# Nanobody variants against a YrzI family small protein

The target is a YrzI family small protein: MSLLFKFGLMKLSLESLERVKNDTENRIKDGLHSNNQTYIEDQTRKHQDILDELARRKQTTVVYTK

The starting nanobody (VHH), numbered sequentially along the chain: EVQLVESGGGLVQPGGSLRLSCAASGFDLFFAPMYWVRQAPGKGLEWVSEILNVTGTTKYPDSVKGRFTISRDNAKNTLYLQMNSLRPEDTAVYYCAKGLGGSGPGQFKYRGQGTLVTVSS

The structures and the effect of each change are inferred from computer predictions, not measured.

## Trial 1: K109D

K109D, in the binder's CDR3, ranks higher than the starting design. The lysine rests against target V63 but puts a positive charge beside target K58. Aspartate forms a salt bridge with K58 instead. The binder also repositions, and its N53 stops packing against target H47. Turning repulsion into attraction is the likely benefit, and K109D becomes the running best.

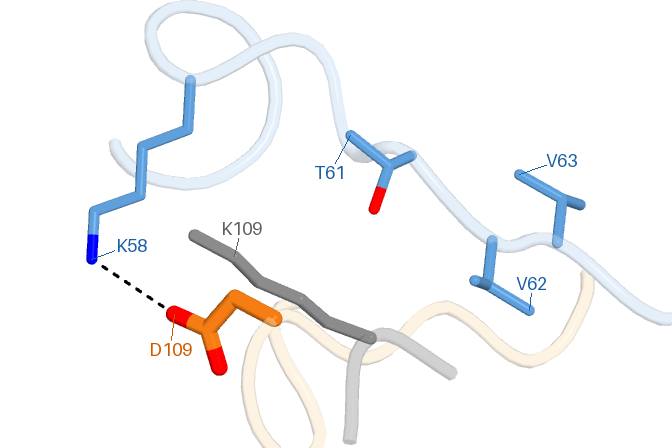
K109D with target K58, T61, V62 and V63, showing the old side chain in gray, the new one in orange and target residues in blue. In every panel, a dashed line is a polar contact in that particular model; a bond that most other predictions lack is treated as absent in the text.

## Trial 2: F31W

In CDR1, F31W ranks lower than the running best. Phenylalanine sits among the target's helical residues E25, I28, K29 and H47, and tryptophan reaches the same set. The contacts alone don't explain the drop, though the larger ring may fit less comfortably.

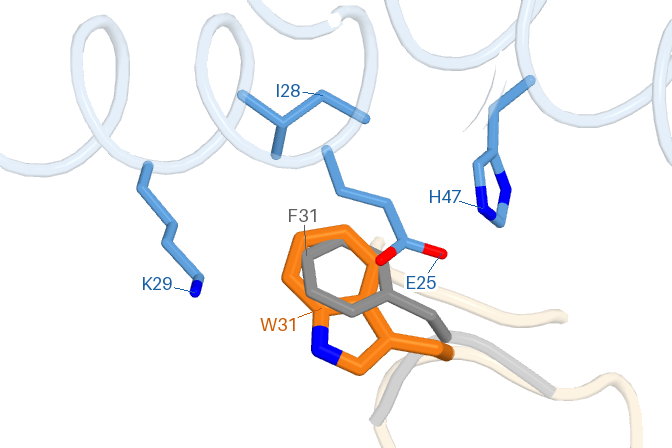
F31W among target E25, I28, K29 and H47.

## Trial 3: V54P

The CDR2 change V54P lands far lower. Valine lies against target I28 and T44, whereas the proline variant cannot be placed reliably on the target. Proline restricts the backbone and removes its amide hydrogen, so it may distort the loop.

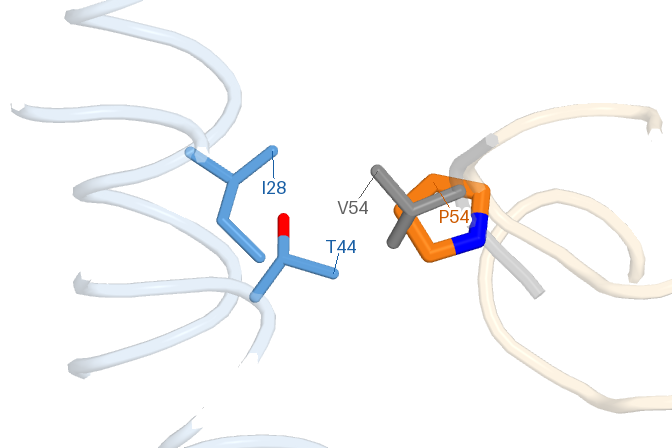
V54P with target I28 and T44.

## Trial 4: Q107E

With Q107E in CDR3, the design ranks lower. Glutamine leans on target V63, while glutamate only grazes target V62 and Y64. A new contact between binder L45 and target Y64 does not make up the difference. The two side chains are nearly the same shape, which suggests that a negative charge is unwelcome beside this uncharged strand.

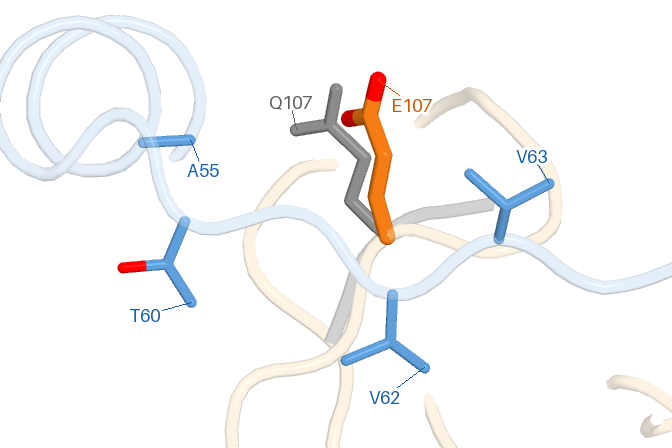
Q107E near target A55, T60, V62 and V63.

## Trial 5: F31R

F31R, back in CDR1, ranks far lower than the running best. The prediction gives no dependable arrangement for the complex, so there are no new contacts to inspect. A flexible, charged arginine is probably a poor substitute for a ring that covers target I28, especially with the target's positive K29 nearby.

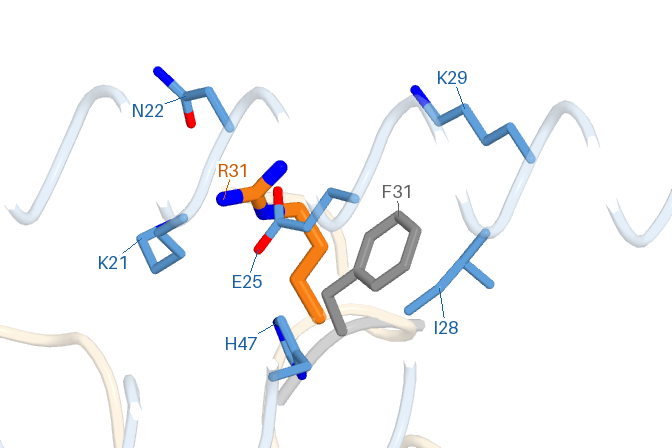
F31R laid onto the earlier design's pose, with target K21, N22, E25, I28, K29 and H47.

## Trial 6: F30I

Next door in CDR1, F30I sends the design far lower. Phenylalanine makes good contact with target L32, which isoleucine scarcely reaches. Binder L45 picks up target Y64 without rescuing the result. Both side chains are hydrophobic, so the ring's reach or flat face seems to be what matters.

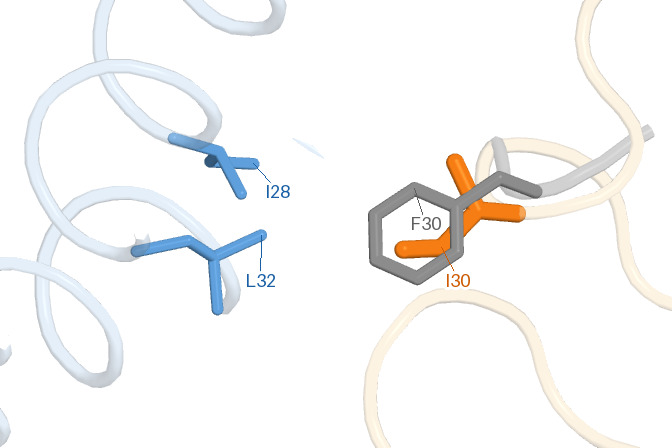
F30I beside target I28 and L32.

## Trial 7: V54T

V54T in CDR2 comes out lower. Threonine keeps valine's branched shape but trades a methyl for a hydroxyl. Contact with target I28 and T44 becomes marginal, and binder N53 loses its hydrogen bond to target Q48. Together with the proline result, this suggests a preference for a nonpolar side chain on an ordinary backbone.

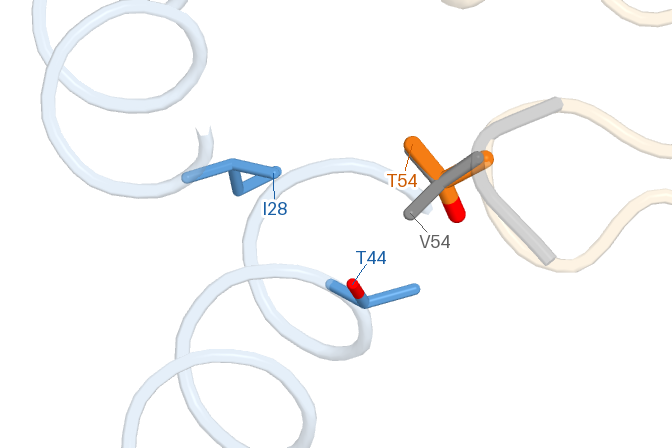
V54T beside target I28 and T44.

## Trial 8: L100E

The ranking is lower with L100E in CDR3. Glutamate keeps leucine's contact with target A55 and forms a salt bridge with target K58, but binder D109 loses its own bridge to that lysine. The two acids appear to compete for one partner, so the design gives up a hydrophobic side chain merely to relocate a charge pair.

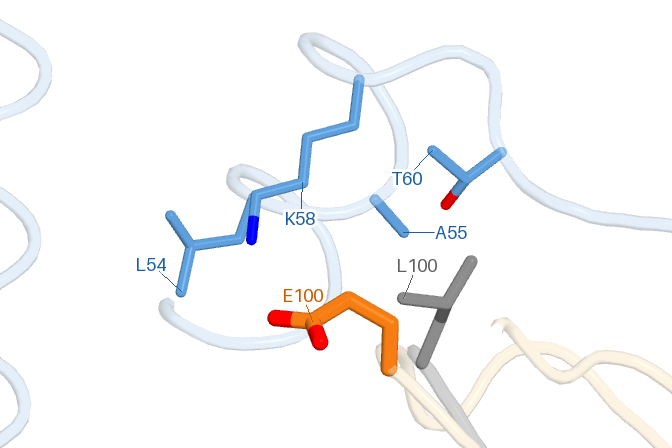
L100E with target L54, A55, K58 and T60.

## Trial 9: F31Y

Adding a hydroxyl to the CDR1 ring, F31Y, gives a lower rank. Tyrosine retains the contacts with target E25, I28 and H47 but loses the one with K29. The polar tip may nudge the ring out of its preferred position.

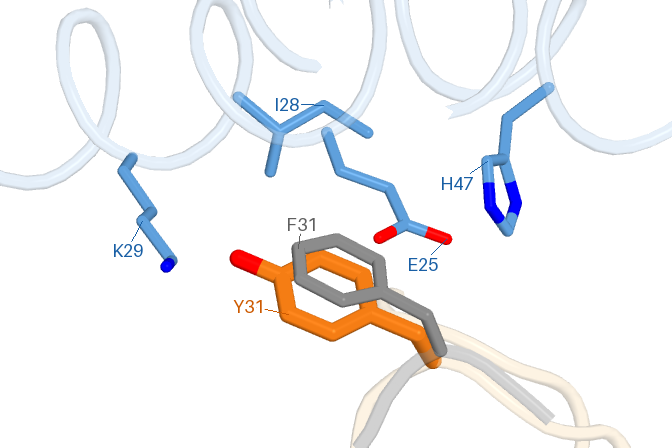
F31Y among target E25, I28, K29 and H47.

## Trial 10: F31L

F31L falls far lower than the running best. Where phenylalanine nestles among target E25, I28, K29 and H47, leucine leaves the binder's placement uncertain. Hydrophobicity alone seems insufficient at this CDR1 position: the aromatic replacements cost less than leucine or arginine, and none matches phenylalanine.

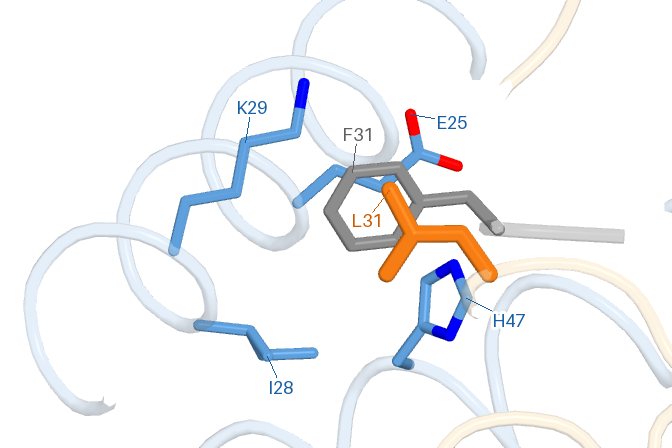
F31L with target E25, I28, K29 and H47.

## Trial 11: N53A

Trimming a CDR2 side chain with N53A moves the design higher. Asparagine hydrogen-bonds to target H47 and Q48, while alanine only brushes target H47 and L51, so the contacts offer no clear reason for the gain. Possibly those bonds do not repay the cost of stripping water from the amide. The running best now carries K109D+N53A.

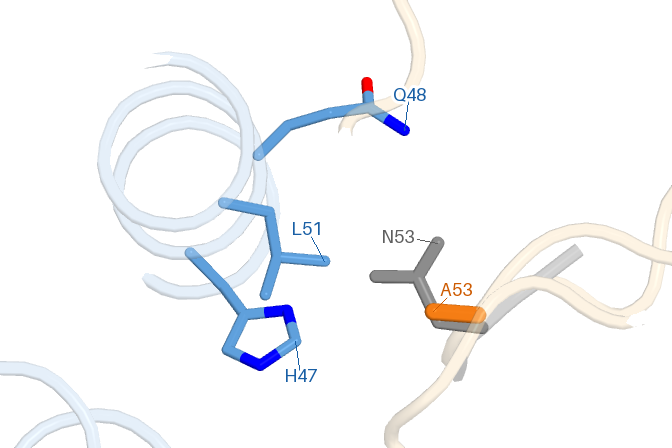
N53A near target H47, Q48 and L51.

## Trial 12: F108Y

F108Y, in CDR3, ranks higher. Phenylalanine contacts target V62, whereas tyrosine lies against target T61 and V63 and makes a backbone-to-backbone hydrogen bond with T61. Elsewhere, the binder's framework residues V37 and W47 gain contact with target V63, and binder E50 gains a hydrogen bond to target Y64.

The bond to T61 does not use the added hydroxyl, so the benefit may come from better seating of the whole target strand. The running best becomes K109D+N53A+F108Y.

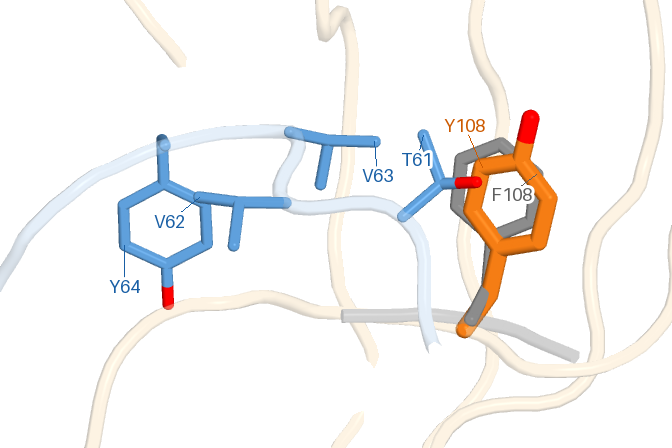
F108Y alongside target T61, V62, V63 and Y64.

## Trial 13: Q107W

Q107W in CDR3 ranks far lower. In the current running best, glutamine hydrogen-bonds to target T60 and rests against T60 and V62. Tryptophan contacts the target's helical A55 instead, and binder V37 loses touch with target V63. The bulky ring probably cannot occupy glutamine's place beside the strand.

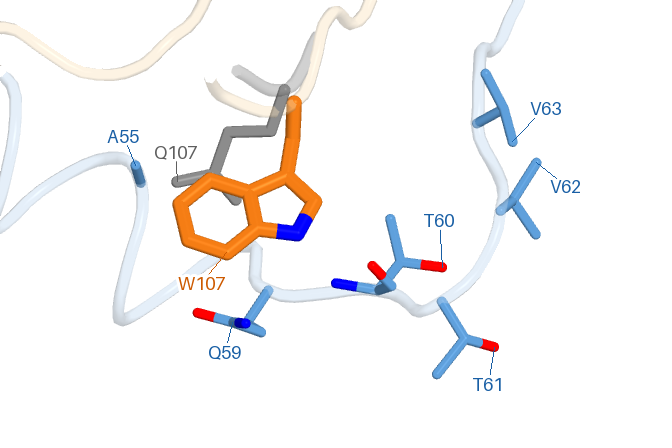
Q107W with target A55 and Q59 through V63.

## Trial 14: Q107S

A smaller residue at the same position, Q107S, also finishes far lower. Serine loses the hydrogen bond to target T60 and the contact with V62, keeping only a faint touch on T60. The binder moves, separating its E50 from target Y64 and breaking a hydrogen bond from its S103 to target D52. Given all three replacements, glutamine's length and neutral amide seem to matter together.

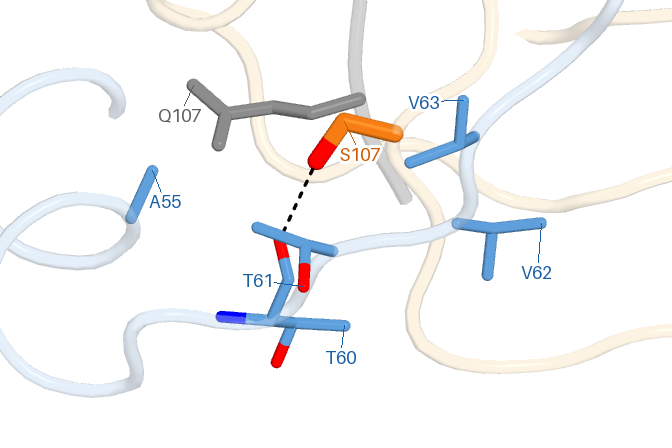
Q107S with target A55 and T60 through V63.

## Trial 15: S103Q

The CDR3 change S103Q leaves the ranking about level. Serine hydrogen-bonds to target D52 through both its side chain and its backbone. Glutamine keeps the backbone bond, while its side chain touches and hydrogen-bonds to target Q48. Binder G104 adds backbone bonds to target D52 and K66. The exchange brings no clear net benefit, so S103 stays.

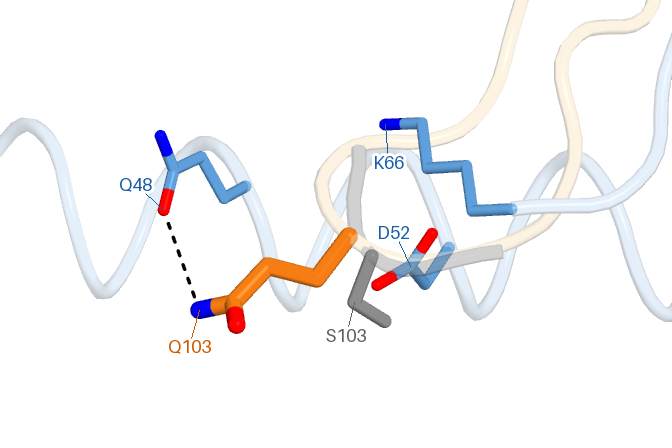
S103Q near target Q48, D52 and K66.

## Trial 16: S103T

S103T drops the design far lower than the running best. Serine's bonds to target D52 disappear, and threonine finds no lasting partner. Binder W47 and E50 also lose their contacts with target Y64. Since the longer glutamine is tolerated, the trouble is probably threonine's branch next to the backbone, which may alter the shape of this glycine-rich loop.

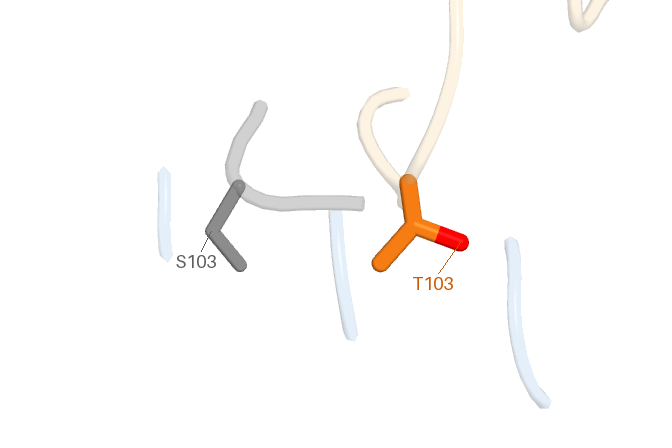
S103T with the old binder laid onto the new pose and no target residue close enough to draw.

## Trial 17: D109R

Returning a positive charge to CDR3 with D109R ranks far lower. The salt bridge to target K58 gives way to two positive charges close together. The binder settles differently, with its V37 leaving target V63 and its E50 leaving target Y64. Both lysine and arginine rank below aspartate here, which points to charge as the cause, and D109 stays.

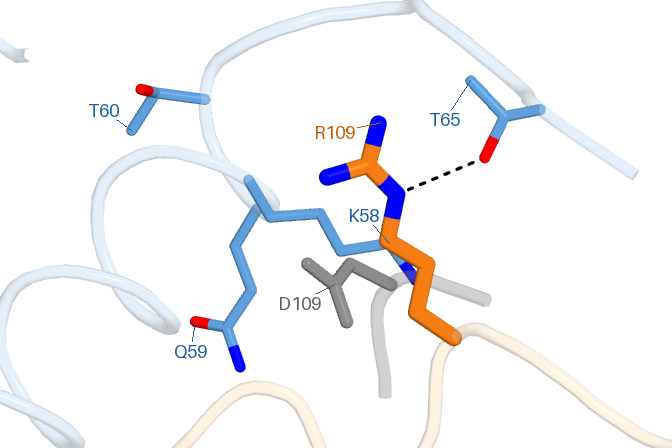
D109R with target K58, Q59, T60 and T65.

## The final design: N53A+F108Y+K109D

The overall best carries N53A+F108Y+K109D. It ranks far higher than the start, and its interface is predicted with confidence.

Its sequence is: EVQLVESGGGLVQPGGSLRLSCAASGFDLFFAPMYWVRQAPGKGLEWVSEILAVTGTTKYPDSVKGRFTISRDNAKNTLYLQMNSLRPEDTAVYYCAKGLGGSGPGQYDYRGQGTLVTVSS

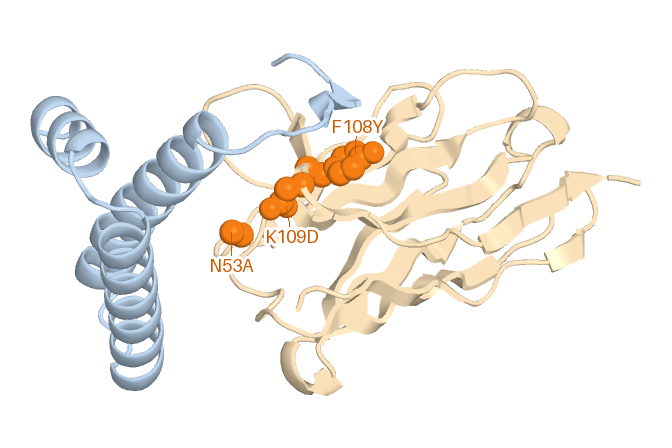
The whole final complex, with the target in pale blue, the binder in pale orange and the side chains that differ from the start as orange spheres.

## What this target wants from a binder

Against the target's helices, the predictions favor nonpolar side chains of particular shapes. Binder F30 covers target L32, binder F31 fits among target E25, I28, K29 and H47, and binder V54 meets target I28 and T44. Binder L100 lies against target L54, A55 and K58. At binder position 53, alanine is preferred to asparagine despite the lost hydrogen bonds.

Along the target's strand and the loop before it, the predictions favor binder D109 opposite target K58, the neutral amide of binder Q107 at target T60, and binder Y108 against target T61 and V63. Binder Y35, V37, W47 and E50 also meet target V63 or Y64, though no trial varies them. Near target D52, binder position 103 accepts serine or glutamine, both of which keep the backbone hydrogen bond.

On the binder, the predictions argue against a positive charge at 109, a competing acid at 100, threonine at 103, proline or threonine at 54, and every tested replacement for F30, F31 and Q107. They favor keeping the helices and the strand engaged together, and a new contact is no gain by itself if it displaces an existing one.